# Shaping a nanobody against a Bradyrhizobium DUF1488 protein

The target is a DUF1488 family protein from Bradyrhizobium, and the sequence used here may be one domain of it. The site combines a helix and the loop after it with a tryptophan and the arginine-rich stretch near the C terminus.

Target sequence: MTLSSIGDIEFVGEVEWDGKAIVIRAVTPSGHVSCRIPRETIHAIPIYSDALEREIRLERRLILERLAPALCAKISTSGAGELVNLWPWEISRARTGRREPITR

Starting nanobody (VHH) sequence: QLQLVETGGGLVKPGGSLRLSCVVSGFPSSTSYSAWVRQAPGKELEWVSDINQRNSNIYYADSVKGRFTISTDNAKNTLYLQMSSLKPEDTAVYYCARVDYDSDDTEPYWGQGTQVTVSS

Computed backbone of the complex, before any changes:
């Protein structure tokens, strides 16, 4: 299986693990965006709660595919050339399609 | 329905210490992802530390490592953040966040926040 595009966003290049995050580049209509899925975000997902670093490395593409809808939603609100981190508090928005304020 | 309430914030001089508490009510699951997150004035939310209550694994942001300690008291359903050697850049509203690992609802619960101000 290959990672496909979502809307106008295509993930390109190698999916890497840099010791703290899954790292990938995306191509958008406005340019390239560097993206990160930090360890804290992965460990907030119940099915990955016990994942060891080497397991995250081995499954990095599958983890990216699972979180791609949330990541793409955030990329859509980011400028070209920005670094986009997908934080733990951002994954529920994309999964449900609704937006919740984080602060009050 | 869970409620999270942070306490323990206040005004402290550089080099000082504070202990934040986050009390969880509403019969929470026995296992969770629990985190401290902070927001300085005019800045984005910043992840500070988390604990996996299933296996007790703990992580810290580089900016607080060695100065802050996260812990839990499961009998009291309370998450703590012991902050030492405080610096002006630690000034922020501190929130606790929780995802119950055993719940079908993966949306995080948040507290209302507690203000920490570090100033001469």
């Amino acid at each position: 299986m290959t990672l496909s595009s979502i809307g106008d966003i295509e993930f390109v290049g190698e999916v890497e693990w840099d010791g703290k995050a899954i790292v990938i580049r995306a191509v958008t209509p406005s340019g390239h965006v560097s993206c990160r899925i930090p360890r804290e975000t992965i460990h907030a997902i119940p099915i990955y709660s016990d994942a060891l670093e080497r397991e995250i490395r081995l499954e990095r593409r599958l983890i990216l595919e699972r979180l791609a809808p949330a990541l793409c939603a955030k990329i859509s609100t980011s400028g070209a050339g920005e670094l986009v981190n997908l934080w733990p508090w951002e994954i529920s928005r994309a999964r449900t399609g609704r937006r919740e304020p984080i602060t009050r | 329905q869970l409620q999270l309430v942070e306490t323990g914030g206040g005004l402290v001089k550089p080099g000082g210490s504070l202990r934040l508490s986050c009390v969880v009510s509403g019969f929470p699951s026995s296992t969770s992802y629990s985190a401290w997150v902070r927001q300085a004035p005019g800045k984005e939310l910043e992840w500070v530390s988390d604990i996996n209550q299933r296996n007790s694994n703990i992580y810290y942001a580089d900016s607080v490592k060695g100065r802050f300690t996260i812990s839990t008291d499961n009998a009291k359903n309370t998450l703590y953040l012991q902050m030492s050697s405080l610096k002006p850049e630690d000034t922020a509203v501190y929130y606790c966040a929780r995802v119950d690992y055993d719940s079908d609802d993966t949306e995080p619960y948040w507290g209302q926040g507690t203000q920490v101000t570090v100033s001469s």

All structures and effects of sequence changes described here come from computational prediction rather than measurement.

At the start, the binder's three complementarity-determining loops, CDR1 to CDR3, gather around the target segment from R39 to D50. Binder framework residues V37, L45, W47 and W110 surround target W89. Both chains have a D50, so watch which one is meant. Each mutant is made from, and compared with, the best design so far, called the parent.

## The loops around target H43 and P46

The first mutant carries Y101F and T106R in CDR3, and all told it is predicted to bind more weakly than the parent. Binder F101 still rests against target P46 and S49, but without a hydroxyl it loses the hydrogen bond to the backbone of target H43. Binder R106 keeps the contact with target P46. Either the missing bond or the added charge could be responsible.

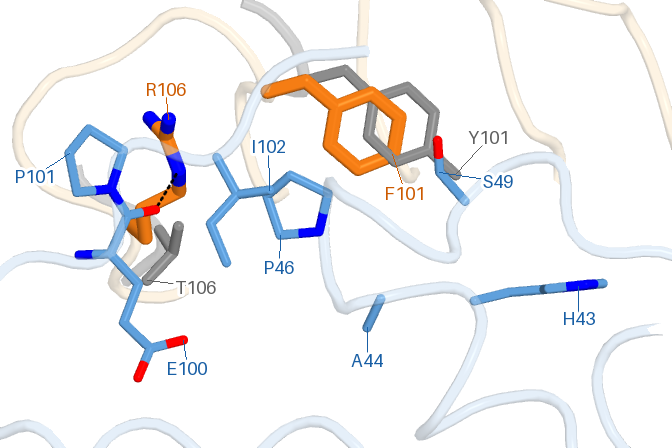
Y101F and T106R near target H43, P46 and S49, with old side chains in gray, new ones in orange and target residues in blue. Throughout, dashed lines are the polar contacts of just the one model drawn; only those that persist from model to model count as bonds in the text.

After Y33W, S56T and S103D, predicted binding is far worse than the parent's. In CDR1, the larger W33 ring keeps target A44 but trades target H43 for P88. Binder position 56 has no lasting contact either way, and the new D103 only grazes target P46. Gains elsewhere, including a hydrogen bond from binder R54 to the target P46 backbone, evidently do not compensate.

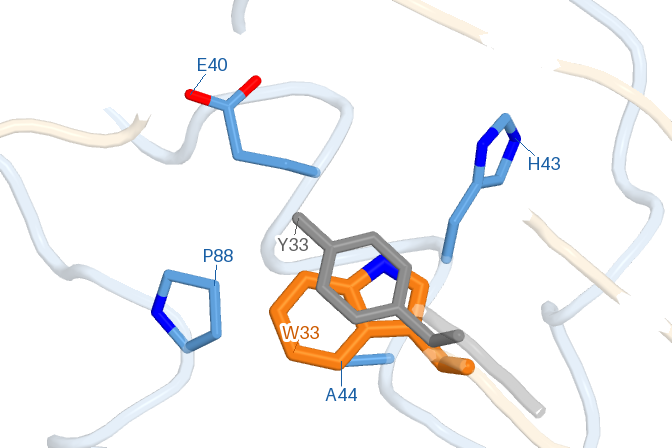
Y33W with target E40, H43, A44 and P88.

If Y33W, R54E and P108D go ahead, the parent is expected to remain the better binder by far. The mutant has no reliable placement on the target, so its contacts cannot be read. In the parent, R54 of CDR2 hydrogen-bonds to target S49, and a glutamate there might be repelled by the adjacent target D50.

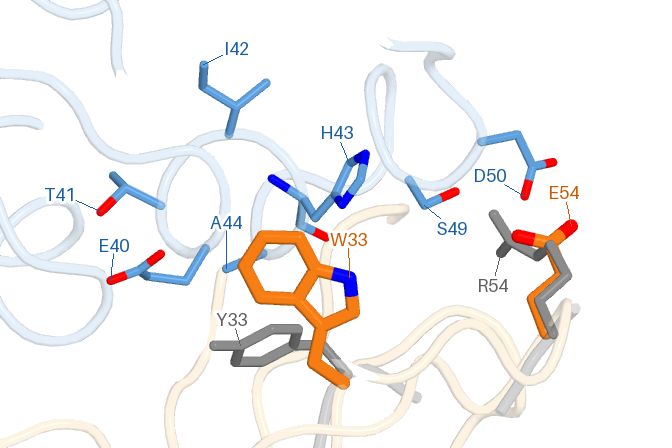
Y33W and R54E laid onto the parent's pose, near target H43, A44, S49 and D50.

## CDR2 and target R39

For R54S, Y59R and D105G, the computed consequence for complex formation is a large loss. No dependable complex emerges. The parent's Y59 lies against target R39 and H43, so an arginine there would plausibly bring like charges together. Serine may also be too short to bond with target S49 as binder R54 does, while binder D105 has no steady contact to lose.

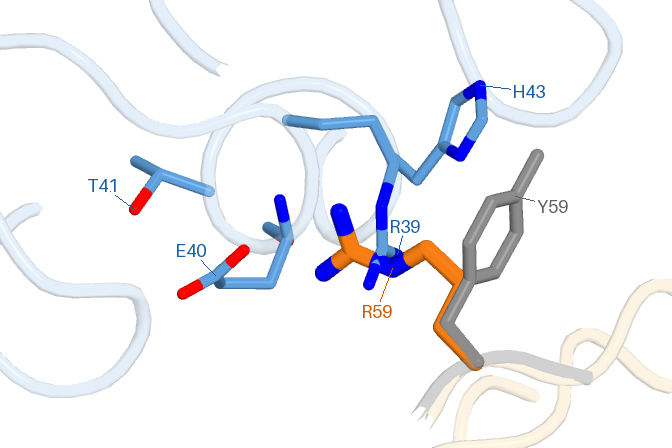
Y59R laid onto the parent's pose, beside target R39, E40 and H43.

The predicted effect of D50H and R54S on binding is unfavorable. Binder D50 forms a salt bridge with target R39, whereas the histidine sits against target E40 and H43 in a shifted pose. Binder S54 loses the hydrogen bond to target S49. The new packing seems a poor exchange for these polar links.

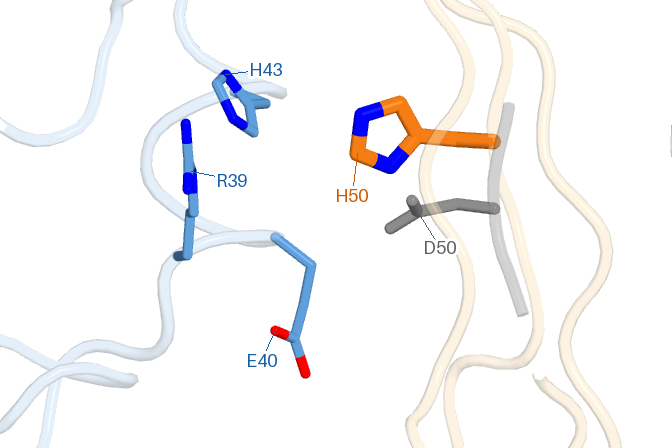
Binder D50H with target R39, E40 and H43.

## CDR3 and its neighboring loops

The expected consequence of Y101I, E107R and P108A is greatly weakened binding. How this mutant would sit is uncertain. Isoleucine lacks the ring that binder Y101 lays on target P46 and S49. Binder E107 contacts target S92, close to several target arginines, so reversing its charge may also hurt. The parent's P108 only brushes target W89 and S92.

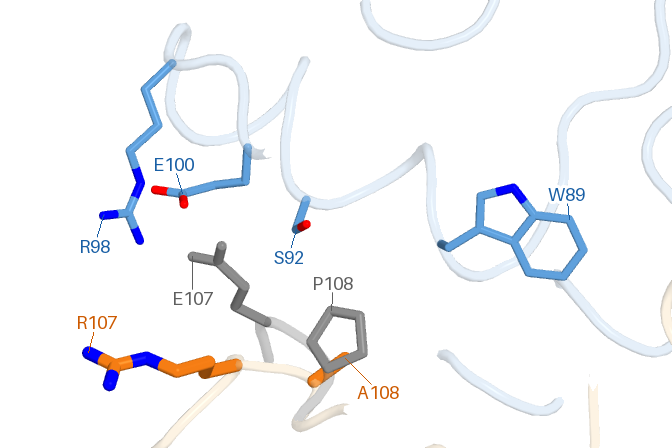
P108A and E107R laid onto the parent's pose, near target W89, S92 and R98.

All told, the mutant with Y33F, D50Y and Y101R is predicted to bind far more weakly, and its geometry cannot be trusted. It removes the binder's negative charge opposite target R39 and replaces the ring on target P46 with a flexible, positive side chain. Any effect of losing the hydroxyl of binder Y33 is hidden among these larger changes.

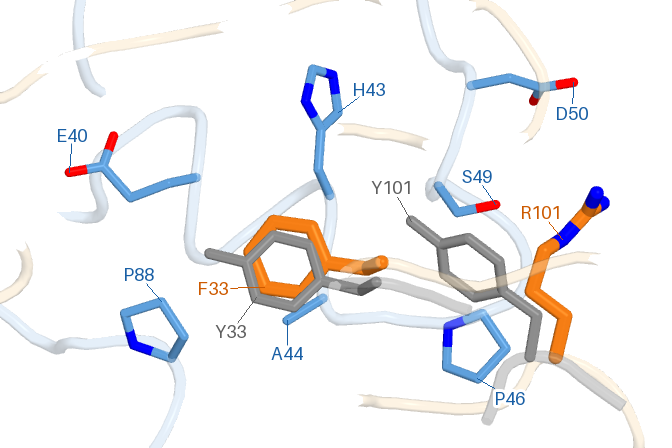
Y33F and Y101R with target H43, A44, P46 and S49.

Modelled binding after Y101I, T106V and E107R is much worse than the parent's, again without a credible pose. Valine is about the size of binder T106, which touches target P46, so it looks like the mildest change. Y101I and E107R recur from an earlier large loss, which casts suspicion on the pair without separating them.

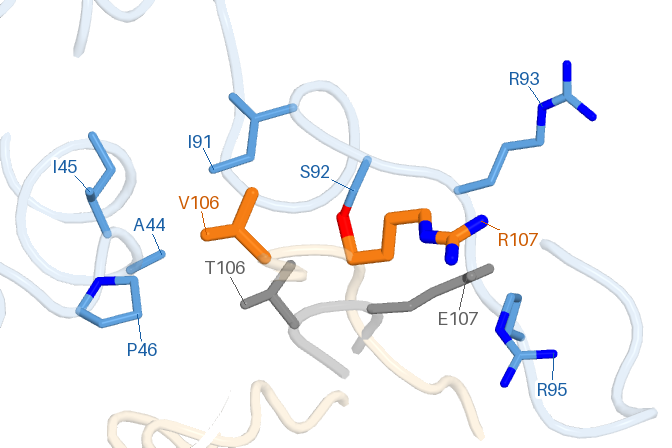
T106V and E107R with target P46, S92, R93 and R95.

If N55S, Y59K and T106V are made, the parent is predicted to stay far ahead. The mutant's contacts are unresolved, but the parent's offer clues. Serine shortens binder N55, which hydrogen-bonds to target D50. Lysine at binder position 59, like arginine earlier, would put a positive charge beside target R39.

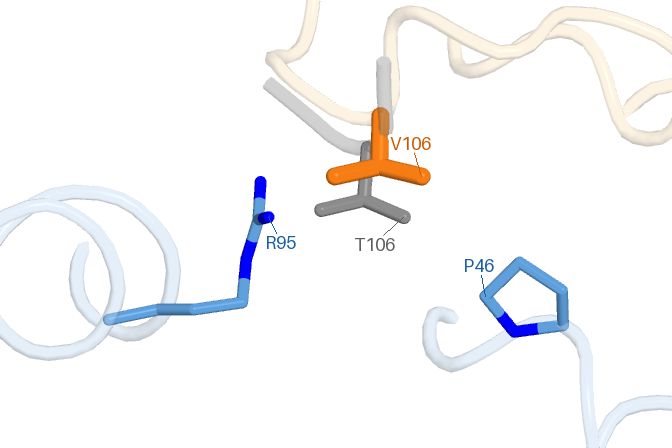
T106V laid onto the parent's pose, with target P46 and R95.

N52R, E107D and P108N bring a computed loss in complex formation. Binder R52 keeps the hydrogen bond to the target S49 backbone and adds one to target H43, while binder N108 bonds to target S92. However, the shorter binder D107 no longer holds that serine, and binder R54 loses its bond to target S49. New hydrogen bonds need not improve a design when existing contacts give way.

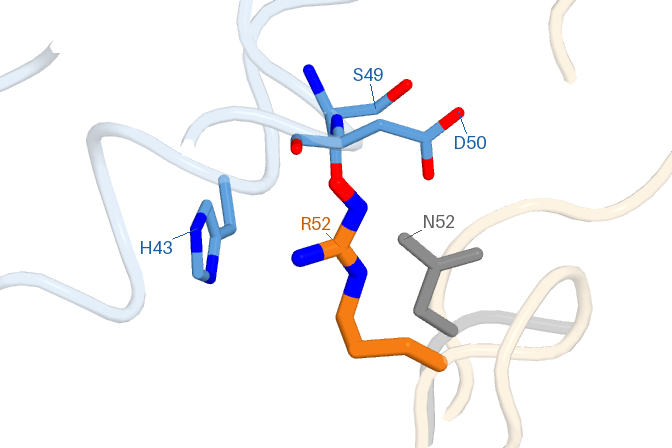
N52R with target H43, S49 and D50.

The modelled effect of D50S, Y101A and D105I on binding is strongly unfavorable. No clear arrangement of the two chains is found. The likely costs are the salt bridge to target R39 and the ring against target P46, since the small replacements can supply neither.

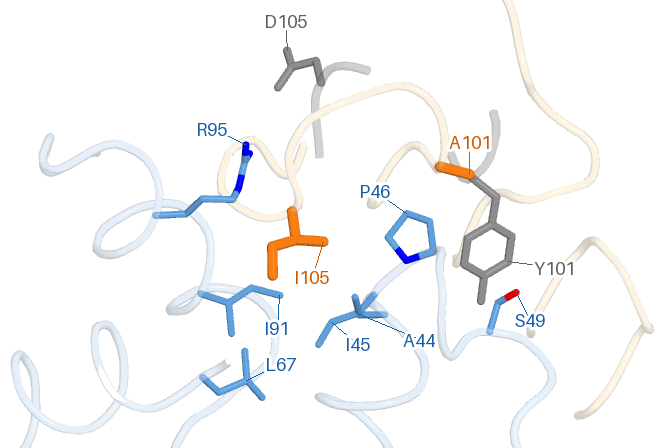
D105I and Y101A laid onto the parent's pose, near target P46, S49 and R95.

The predicted consequence of Y33N, Y101W and E107M is sharply weakened binding, with no reliable structure to inspect. Asparagine removes the binder ring that meets target H43 and A44, tryptophan may be too bulky beside target P46, and methionine removes a negative charge near the target's arginines.

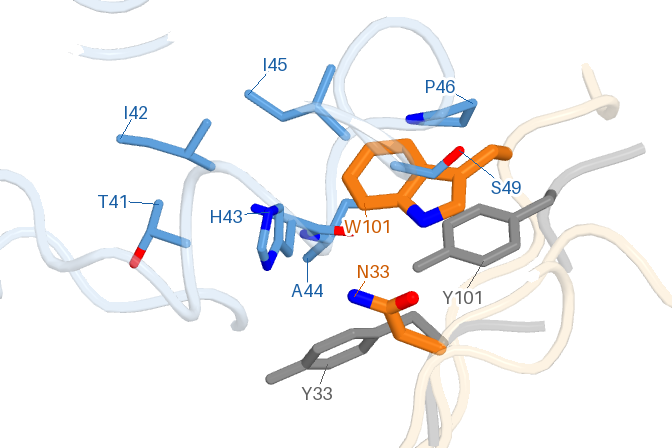
Y101W and Y33N laid onto the parent's pose, near target H43, A44, P46 and S49.

All told, the mutant with V99L, Y101F and S103G is predicted to bind more strongly. Where binder V99 hardly reaches target A44, the longer leucine settles against it. Binder F101 gives up the bond to the target H43 backbone but now covers target A44 as well as P46 and S49, and binder G103 lightly touches target P46. The pose shifts, so that target D50 gains a hydrogen bond from binder N52 and a salt bridge from binder R54, while binder T106 bonds to the target A44 backbone.

Closer nonpolar packing around the small alanine is a plausible explanation. Y101F also appears in the first, weaker mutant, so its value may depend on its companions. All three substitutions are carried forward in the new parent.

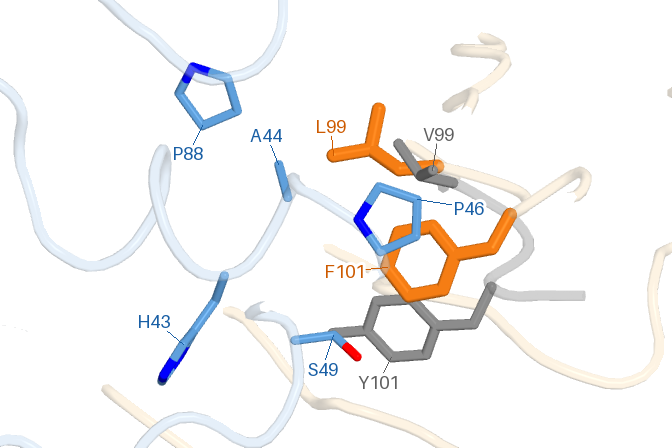
Y101F and V99L with target H43, A44, P46 and S49.

## Along the target from R39 to D50

After D50E, R54Q and Y59T, predicted binding is far worse than that of the new parent. The mutant cannot be placed with confidence. Glutamine cannot keep the salt bridge to target D50, and threonine lacks the ring that lies on target R39 and H43. Binder E50 retains its charge, though its extra length may fit target R39 poorly.

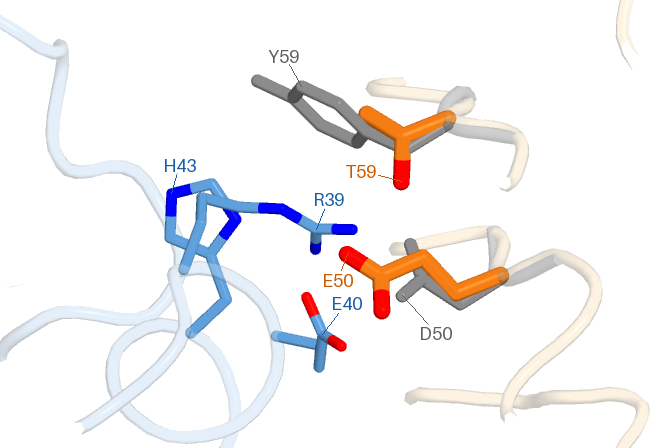
Binder D50E and Y59T laid onto the parent's pose, with target R39, E40 and H43.

If R54Y, L99T and G103M go ahead, the parent is expected to be much the better binder. Binder Y54 only skims target D50, losing the salt bridge and the bond to target S49. Binder T99 scarcely reaches target A44, and binder M103 makes no stable contact. As the pose shifts, binder N52 and N55 lose their bonds to target D50 and binder F101 leaves target A44, although binder E107 regains target S92. Much of what the parent recently gained is undone.

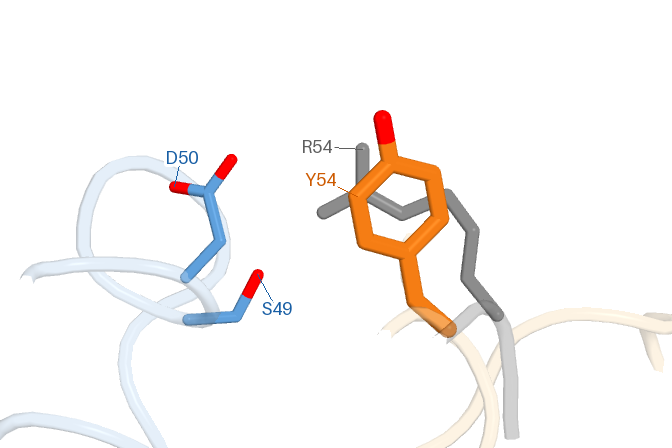
R54Y with target S49 and D50.

For D50I, N55D and P108A, the computed result is a large loss in complex formation, and the pose is unsettled. Isoleucine cannot pair with target R39, and binder D55 would face target D50 with a like charge. The parent's P108 has no steady contact, so the CDR2 substitutions are the likelier causes.

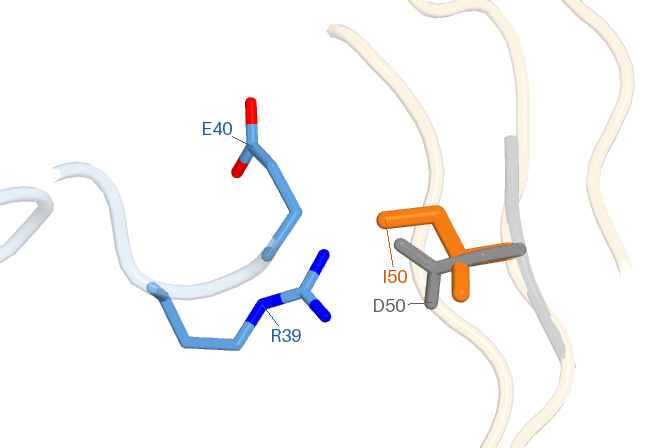
Binder D50I laid onto the parent's pose, with target R39 and E40.

The predicted effect of Y33E, Y59E and F101W on binding is highly unfavorable. There are no trustworthy new contacts to compare. This parent's Y33 lightly touches target R39, E40 and A44, so a glutamate might be repelled by target E40. The mutant also loses the ring of binder Y59, and tryptophan at binder position 101 again accompanies a large loss.

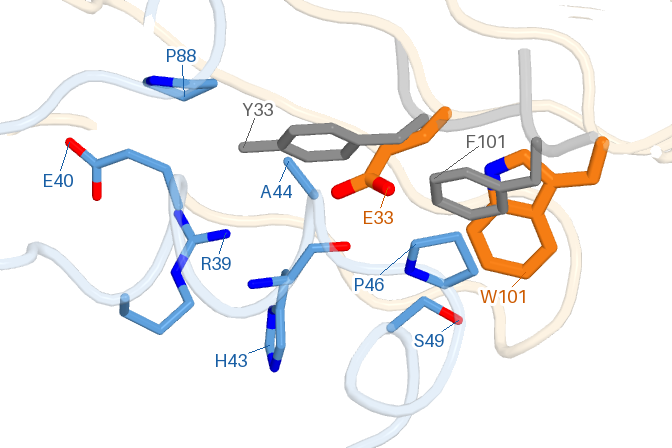
Y33E and F101W with target R39, E40, A44 and P46.

## The flanks of the CDR loops

The expected consequence of I58T and P108V is strengthened binding. Binder position 58 has no steady target contact before or after. Binder V108, however, rests on target S92 and forms a backbone-to-backbone hydrogen bond with target R93. Proline has a constrained backbone and no amide hydrogen, so replacing it may help CDR3 pair with this stretch, although alanine and asparagine here appear in weaker mutants with other companions.

Elsewhere, binder Y33 gains packing and a backbone hydrogen bond at target S49, and binder T106 meets target S92. Binder N52 loses its bond to the target S49 backbone, binder N55 its bond to target D50, and binder Y59 its contact with target H43. Neither substitution is tested alone, and both pass into the new parent.

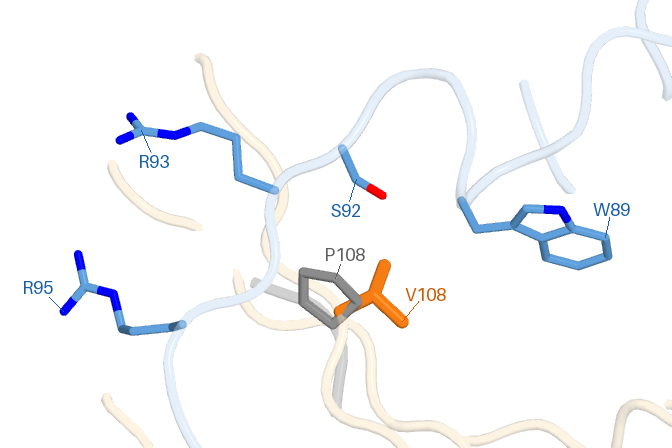
P108V with target W89, S92, R93 and R95.

All told, the mutant with Y33W and S34T is predicted to bind about as well as the parent, which is retained. Like the tyrosine, binder W33 lies against target H43 and bonds to the target S49 backbone. It trades a hydrogen bond with target H43 for another with target S49. Binder position 34 has no lasting contact either way. The earlier losses involving Y33W may therefore reflect the accompanying substitutions or the different parent.

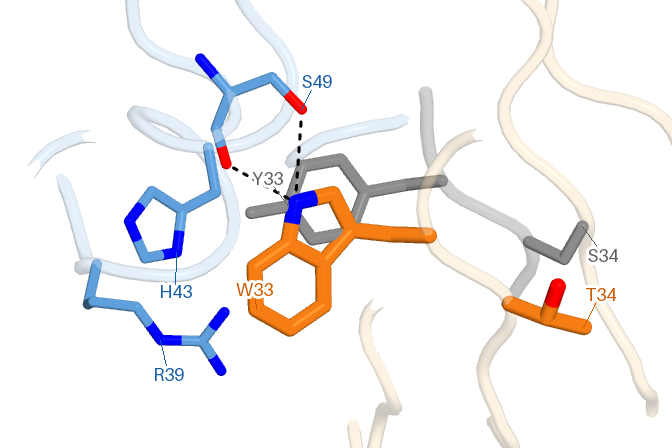
Y33W and S34T with target R39, H43 and S49.

## The whole interface

The best design carries I58T, V99L, Y101F, S103G and P108V. It is predicted to bind far better than the starting nanobody, and its interface is modelled with confidence.

Final sequence: QLQLVETGGGLVKPGGSLRLSCVVSGFPSSTSYSAWVRQAPGKELEWVSDINQRNSNTYYADSVKGRFTISTDNAKNTLYLQMSSLKPEDTAVYYCARLDFDGDDTEVYWGQGTQVTVSS

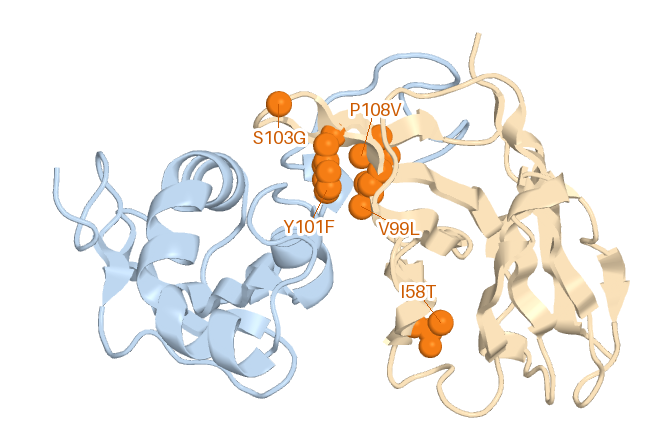
The final complex, with the target in pale blue, the binder in pale orange and side chains that differ from the start as orange spheres.

The predictions favor a nonpolar cradle for target W89, supplied by binder V37, L45, W47 and W110, with a further framework salt bridge from binder D62 to target K20. These positions are never varied, so their support comes from the modelled contacts alone. Around target A44 and P46, the favored binder pairing is leucine at 99 and phenylalanine at 101. Binder position 33 suits an aromatic ring that can hydrogen-bond near target H43 and S49, either tyrosine or, in the final setting, tryptophan.

In CDR2, the predictions favor complementary chemistry: binder D50 and Y59 against target R39, and binder N52 and R54 against target D50. In CDR3, they favor binder T106 and V108 pairing with the backbone of target R93. Acidic side chains surround that pairing, with binder D105 bridging to target R93 and binder D102 and E107 to target R95.

The predictions argue against replacing binder D50 or R54, putting positive charge at binder position 59 or 107, and exchanging the six-membered ring at binder position 101 for a small, aliphatic, charged or larger side chain. Because every mutant combines substitutions, these preferences are inferences from recurring patterns.